The target is a DUF1488 domain-containing protein from Bradyrhizobium, possibly a single domain of it. Its binding site combines helical surfaces with neighboring loops, and the binder is a nanobody of 116 residues.

Target sequence: MPKSRSSRAQQRFAADKPDDSQHCPAGLDWDDLMPLTRDRIIGHDLERLAFRFTMLNEGEAVHCQISDAAMDELAGMQGTESSARQAQFLSLRETIERIASEIYDEAPRVQGYVVRIFMRHLGR

Starting nanobody sequence: QLQLVESGGGLVQAGGSLRLSCTASGSANRMGWFRQGPGKEREFVAVITGGRGNTYYVDSVKGRFTISRDNAKNTLYLQMNSLKSEDTAVYYCAARTIEELLTDYWGKGTRVTVSS

A model of the two together, with the target as the first chain:
């Protein structure tokens, strides 16, 4: 599992980290094979009811967002206030970024495409 | 529910070749192959992404294995050449769909045995 991992240094919810004996054997996790890499946090947008961030595709910024409903679903919560959204995003960041990268991989190759994560991407 | 059915496994001598197939019951985003050898944990072998078609391989199979897919048939392939005894394993097809990006679907596996 933990093989050539760079920014995925097990910073996510350590309490429920994947348990794979010691070190961590296994090979490359296919979750680590993403076309997008981390970029900036923009913040919660009350008009869009979404949390906005960017990622990079070979150095080019890709605008992304996750709806309030989808982010609450990932967190197991409802009705999270705007002031708590950045902390919520940070706690889910690796998962949200993986989902964004999967959506981007299927997207049309158009300049300015915005990745939008909705409940329907989570089986809802 | 996406269903995945592998085929093409068998017994082959070292240096030989096999081609595995995996038919999906519907469209998938990324599809890939994993394997589990005797007494070992399941490990990643290869993946092909959906719309962009990028491929990635574990180092131990680069140059010997080729992953490909035929989207019209919802079928994933793994061409395995120059097989070694270390390639002996049950090979599993895996996939994700755009509508369930948190869920990996798995086939039941097809056995490959490489005799030395």
């Amino acid at each position: 599992m933990p093989k050539s991992r760079s920014s995925r240094a097990q910073q996510r919810f350590a309490a429920d980290k994947p348990d794979d004996s010691q070190h961590c054997p296994a090979g490359l996790d296919w979750d680590d094979l993403m076309p997008l890499t981390r970029d900036r946090i923009i913040g919660h947008d009350l008009e869009r009811l979404a949390f906005r961030f960017t990622m990079l595709n070979e150095g080019e910024a890709v605008h992304c967002q996750i709806s309030d409903a989808a982010m609450d679903e990932l967190a197991g919560m409802q009705g999270t206030e705007s002031s708590a959204r950045q902390a919520q995003f940070l706690s889910l960041r690796e998962t949200i970024e993986r989902i964004a990268s999967e959506i981007y991989d299927e997207a049309p190759r158009v300049q300015g495409y915005v990745v939008r994560i909705f409940m329907r991407h989570l089986g809802r | 529910q996406l269903q995945l059915v592998e085929s093409g496994g068998g017994l082959v001598q070292a240096g030989g070749s096999l081609r595995l197939s995996c038919t999906a019951s519907g469209s998938a985003n990324r599809m890939g192959w994993f394997r589990q050898g005797p007494g070992k944990e399941r490990e990643f072998v290869a993946v092909i992404t959906g719309g962009r078609g990028n491929t990635y391989y574990v180092d131990s199979v680069k140059g010997r294995f080729t992953i490909s897919r035929d989207n019209a048939k919802n079928t994933l392939y793994l061409q395995m050449n120059s097989l070694k005894s270390e390639d002996t394993a049950v090979y599993y097809c895996a996939a994700r769909t755009i509508e369930e990006l948190l869920t990996d679907y798995w086939g039941k596996g097809t056995r490959v045995t490489v005799s030395s």

None of these binders has been made or assayed; all structures and binding effects are computed. Residues are numbered sequentially along each chain, not by an antibody scheme.

In the starting complex, binder residues Arg30, Phe34, Phe44, Val47, Ala94, Arg96 and Asp104 surround target Trp30. Binder Thr49, Gly50 and Arg52 meet the target around Asp105, while the binder loop from Ile98 to Leu102 lies against target Leu74, Ile99, Ile103 and the end of the chain. Each trial makes one replacement in the running best, which is initially this design.

The first trial changes binder Arg96 to Ile, and predicted affinity is much lower. The arginine rests against target Trp30 and forms salt bridges with target Asp31 and Glu102. Isoleucine keeps the tryptophan contact but cannot pair with either acid, and the binder shifts. The bridges appear to be worth far more than any relief from the like charge of nearby target Arg98. Arginine stays.

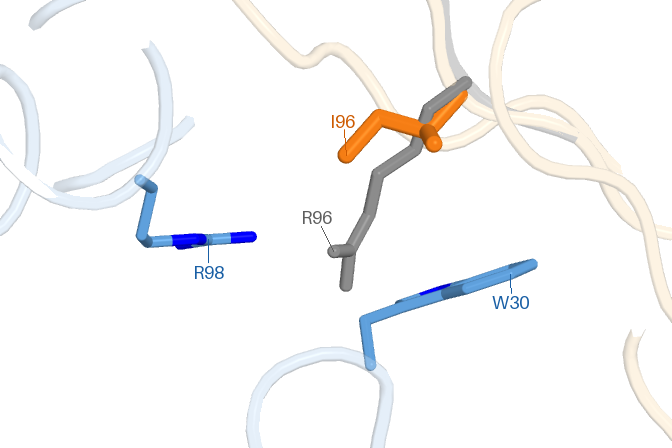
Arg96 to Ile near target Trp30 and Arg98, with the old binder laid onto the new pose, the old side chain gray, the new one orange and target residues blue. These views use one predicted model apiece and draw its polar contacts as dashes; the text counts only contacts that most of the models share.

Replacing binder Glu100 with Asp is computed to be favorable. Glutamate only grazes target His121 and Gly123, whereas aspartate settles against Gly123 in an adjusted pose. The charge is unchanged, so the shorter side chain probably fits the end of the target chain better. This variant becomes the running best.

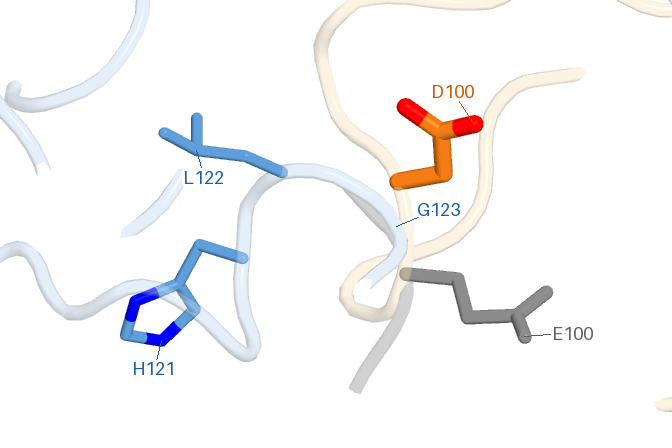
Glu100 to Asp beside target His121, Leu122 and Gly123.

With binder Gly51 changed to Arg, computed binding stays about level. The backbone hydrogen bond to target Glu106 persists, and the new side chain leans on that residue. Binder Arg52 meanwhile trades a backbone hydrogen bond with target Asp105 for a salt bridge. These changes seem to bring no net benefit, and glycine is kept.

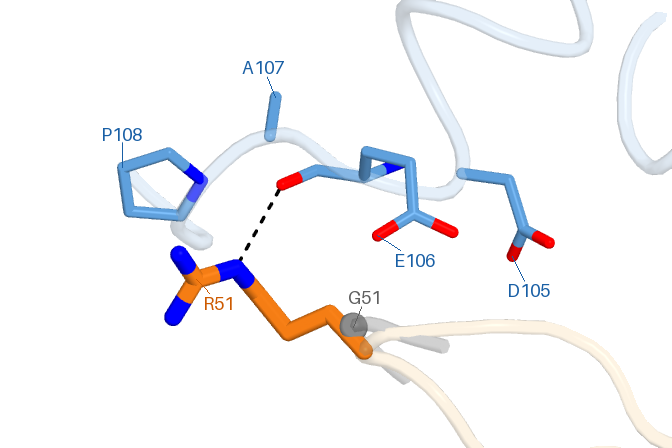
Gly51 to Arg with target Asp105, Glu106, Ala107 and Pro108.

Binder Leu102 to Asp is predicted to be harmful. Leucine touches target Leu74 and Leu122; aspartate keeps the first contact, loses the second and forms a salt bridge with target Arg98 as the pose moves. The ion pair probably does not repay the cost of stripping water from a carboxylate among nonpolar groups. The replacement is dropped.

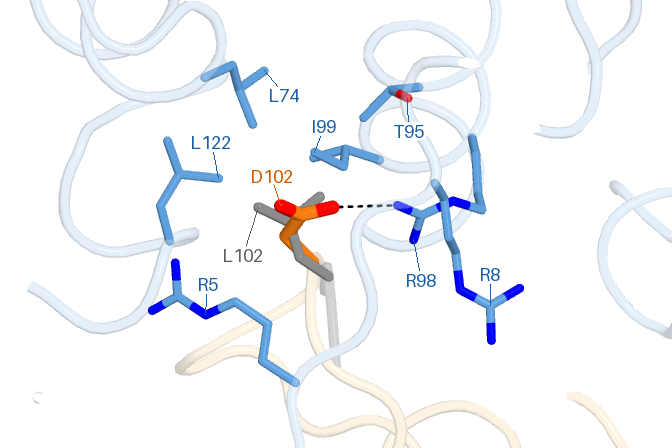
Leu102 to Asp among target residues including Leu74, Arg98 and Leu122.

Changing binder Asn29 to Asp leaves predicted affinity about the same. The residue stays against target Glu106, now with like charges close together, and its hydrogen bond to target Glu102 disappears. Both changes would ordinarily cost something, so the contacts do not explain the tolerance. The running best keeps asparagine.

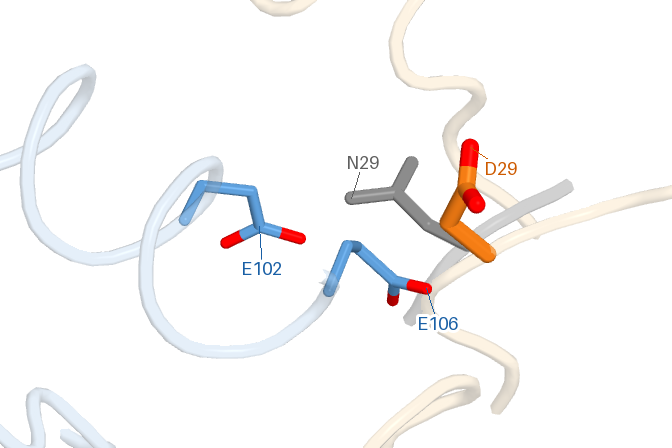
Asn29 to Asp near target Glu102 and Glu106.

When binder Ile98 is changed to Leu, computed binding goes up. Both isomers touch target Ile103, but leucine lies against target Glu106 in place of His121. In the shifted pose, binder Leu101 picks up His121, and binder Asn54 takes over from Thr49 in hydrogen bonding to target Asp105. Moving the branch point away from the backbone may let the loop seat more comfortably. Leu98 joins Asp100 in the running best.

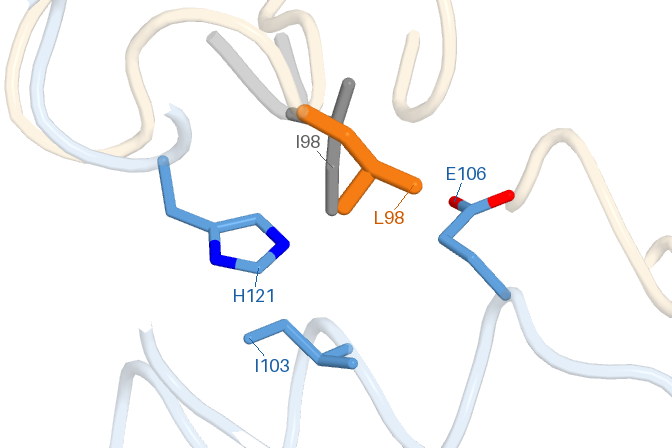
Ile98 to Leu with target Ile103, Glu106 and His121.

The next trial, binder Asp100 to Ser, gives lower predicted affinity. Aspartate sits against target Leu122 and Gly123, while serine only brushes target Arg120, His121 and Gly123. The hydrogen bond from binder Asn54 to target Asp105 also goes. A smaller, neutral group apparently holds the target's tail less well, and aspartate remains.

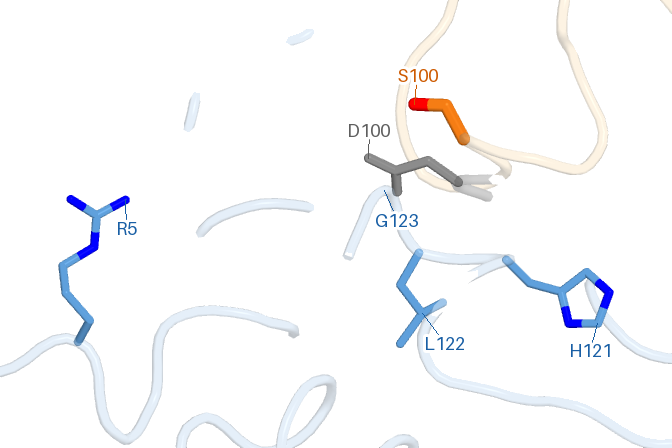
Asp100 to Ser near target Arg5, His121, Leu122 and Gly123.

Binder Gly51 to Asn is predicted to be harmless, though no improvement. Asparagine preserves the backbone hydrogen bond to target Glu106, rests on that residue and bonds to its backbone through the side-chain amide. As with arginine, extra contact here brings little, perhaps because water serves these polar groups equally well. Glycine is retained.

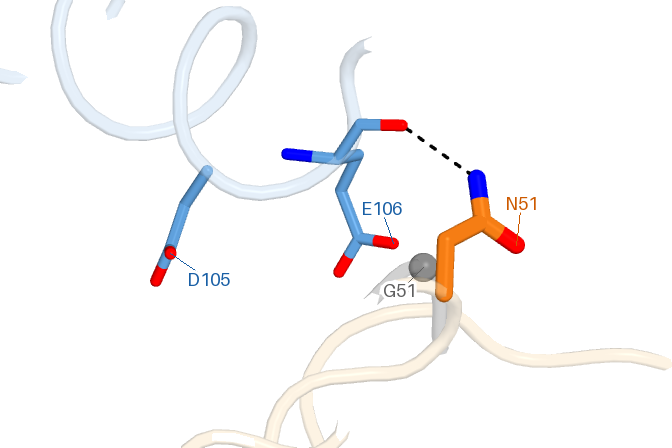
Gly51 to Asn beside target Asp105 and Glu106.

Replacing binder Leu98 with Tyr is computed to be unfavorable. Tyrosine stays against target Glu106 and adds a hydrogen bond to it, but the binder moves and this position loses target Ile103. Both isoleucine and leucine make that nonpolar contact, which may matter more than the new polar one. Leucine stays.

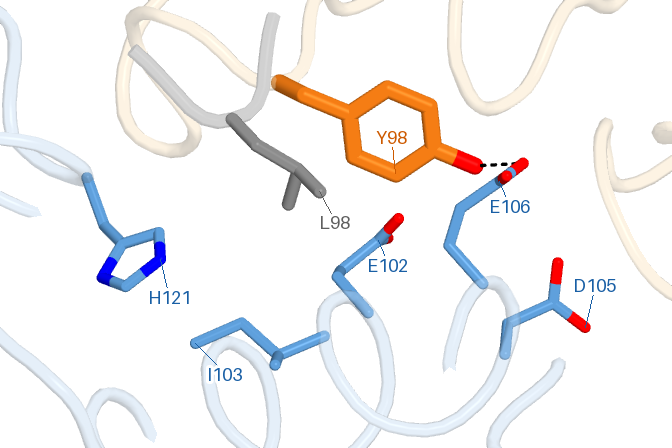
Leu98 to Tyr among target residues including Ile103, Glu106 and His121.

Binder Tyr56 to Trp makes little difference to computed binding. Either ring lies on target Leu33. As the pose adjusts, binder Val47 and Thr49 gain contact with that leucine and binder Phe44 loses it, suggesting that the packing is merely redistributed. The running best is unchanged.

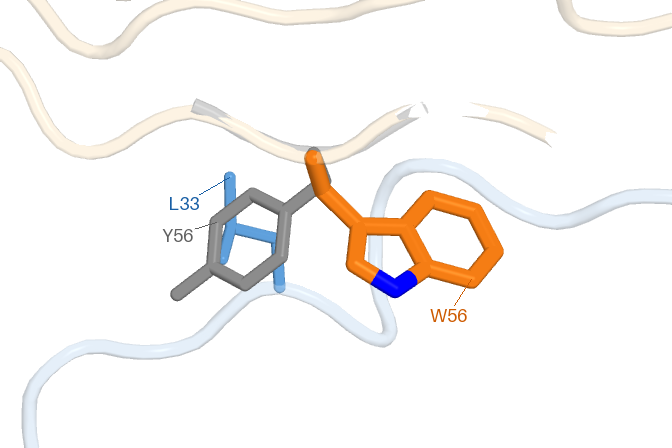
Tyr56 to Trp at target Leu33, with the old binder laid onto the new pose.

With binder Leu102 changed to Gln, predicted affinity is much lower. Glutamine still reaches target Leu74 and Leu122, although it loses leucine's contact with target Arg5. Together with the aspartate result, this suggests that touching the patch is not enough: it favors hydrocarbon and offers a polar group little in exchange for its water. Leucine is kept.

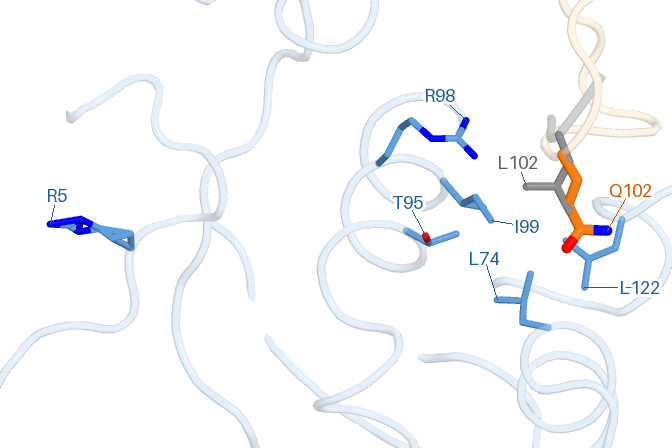
Leu102 to Gln among target residues including Arg5, Leu74 and Leu122.

Changing binder Asp100 to Leu sends computed binding sharply down. Leucine scarcely meets target Leu122 and Gly123, where aspartate fits closely. The pose shifts, and the main-chain hydrogen bond between binder Glu99 and target Gly123 breaks. A bulkier, nonpolar residue here seems to disturb the loop's alignment with the target's tail, so the replacement is set aside.

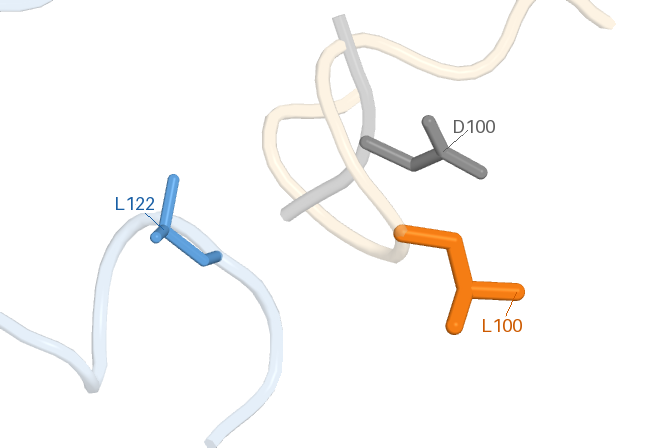
Asp100 to Leu near target Leu122, with the old binder laid onto the new pose.

Binder Asp104 to Trp is computed to be unfavorable. Both residues touch target Trp30, but with the larger one the binder moves: its Phe34 and Phe44 leave Trp30, and its Arg30 loses a hydrogen bond to that residue's backbone. The added ring probably disrupts the arrangement around the target tryptophan. Aspartate stays.

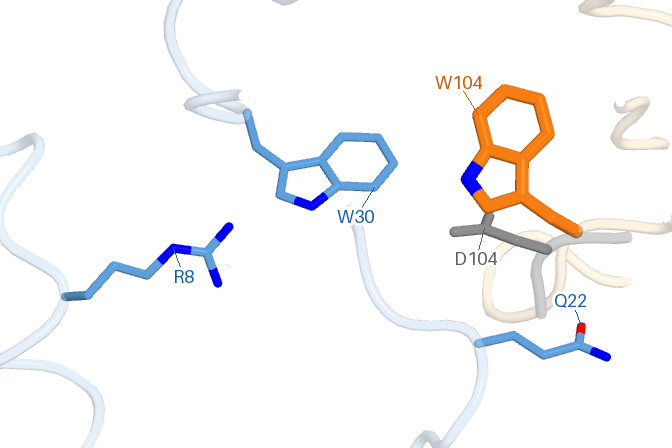
Asp104 to Trp with target Arg8, Gln22 and Trp30.

When binder Gly50 is changed to Trp, predicted affinity is higher. Glycine's backbone hydrogen bond to target Glu106 is lost, and the tryptophan only skims target Asp105, so its own contacts do not explain the gain. The effect may be indirect, since binder Asn29 gains hydrogen bonds to target Glu106 and the Glu102 backbone, and binder Arg30 bonds to the backbone of target Leu33. Trp50 is carried into the running best.

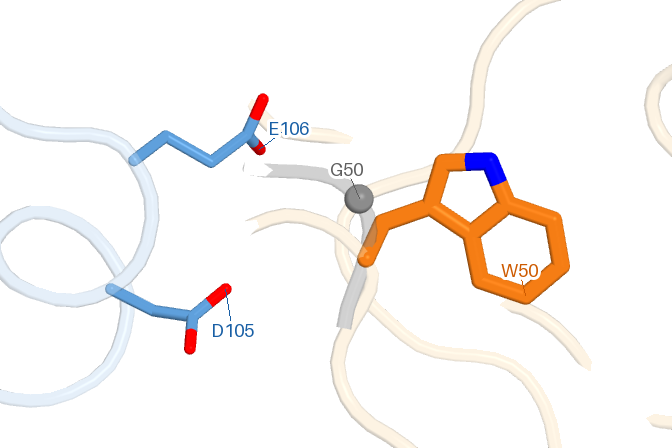
Gly50 to Trp beside target Asp105 and Glu106.

Binder Ala94 to Leu is predicted to be very harmful. Leucine touches target Trp30 just as alanine does, but the pose changes. Binder Asn29 loses its hydrogen bonds to target Glu102 and Glu106, and binder Thr49 its bond to target Asp105, although new backbone bonds to Glu106 form. There may be room for little more than a methyl group beside the tryptophan. Alanine remains.

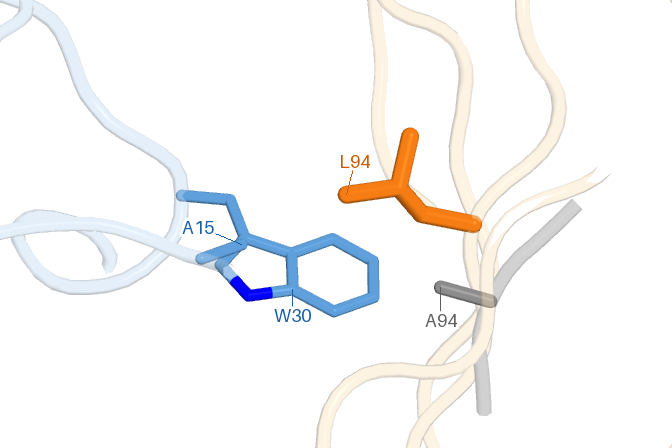
Ala94 to Leu near target Ala15 and Trp30.

Replacing binder Val47 with Ile makes predicted affinity much lower. Both side chains contact target Trp30 and Leu33, but with isoleucine, binder Phe44 loses Trp30 and binder Gly51 loses its backbone hydrogen bond to target Asp105. The extra carbon may crowd a closely fitted cluster, though the contacts only partly account for so large an effect. Valine is kept.

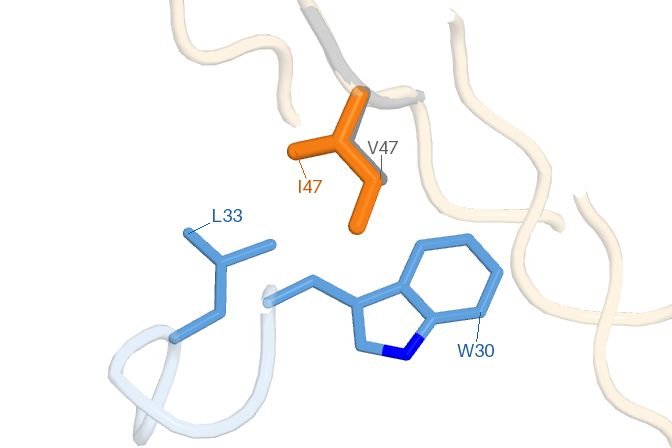
Val47 to Ile at target Trp30 and Leu33, with the old binder laid onto the new pose.

With binder Arg96 changed to Asn, computed binding goes far down. Asparagine hydrogen bonds to target Glu102 in a shifted pose, but gives up the salt bridges to target Asp31 and Glu102 and the contact with Trp30. Neither this polar residue nor the nonpolar isoleucine substitutes for arginine, which suggests that the site needs its reach and positive charge. The replacement is not carried forward.

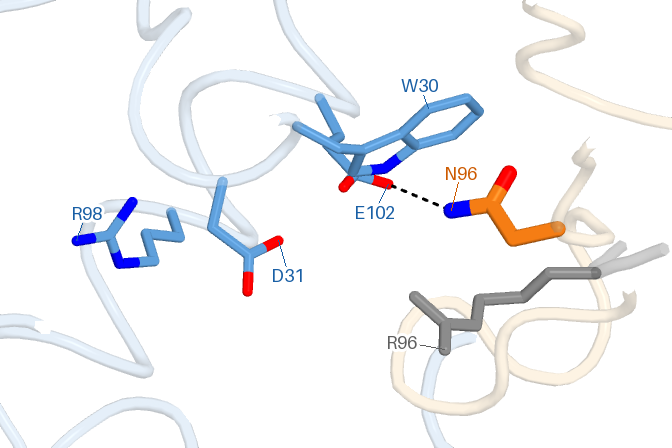
Arg96 to Asn with target Trp30, Asp31, Arg98 and Glu102.

The best design overall carries Gly50 to Trp, Ile98 to Leu and Glu100 to Asp. Its predicted affinity is much higher than that of the starting nanobody, and its interface is modelled with confidence.

Final nanobody sequence: QLQLVESGGGLVQAGGSLRLSCTASGSANRMGWFRQGPGKEREFVAVITWGRGNTYYVDSVKGRFTISRDNAKNTLYLQMNSLKSEDTAVYYCAARTLEDLLTDYWGKGTRVTVSS

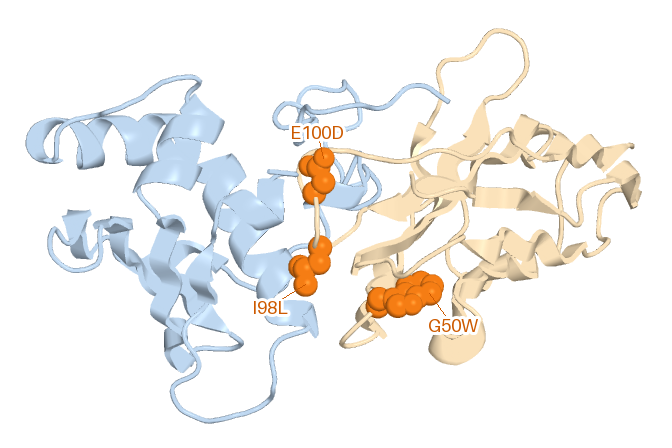
The whole final complex, with the target pale blue, the binder pale orange and the side chains that differ from the start as orange spheres.

The predictions favor a binder that fits closely around target Trp30, using Phe34, Phe44, a compact Val47 and a small Ala94, with Asp104 alongside. At binder position 96 they favor arginine, which can lie against that tryptophan while pairing with target Asp31 and Glu102.

Along the adjoining binder loop, the preference is for leucine at 98 against target Ile103, and leucine at 102 against target Leu74 and Leu122. Between them, binder Glu99 and Leu101 hold the target's tail through backbone hydrogen bonds. Position 100 does best with a short acid, which in the final model also forms a salt bridge with target Arg5. Tryptophan is favored at binder position 50, perhaps indirectly, while positions 29, 51 and 56 tolerate the replacements tried without benefit.

The changes to avoid, according to the predictions, are added bulk at binder positions 47, 94 and 104, loss of the charged side chains at 96 and 100, tyrosine at 98, and polar or acidic groups at 102.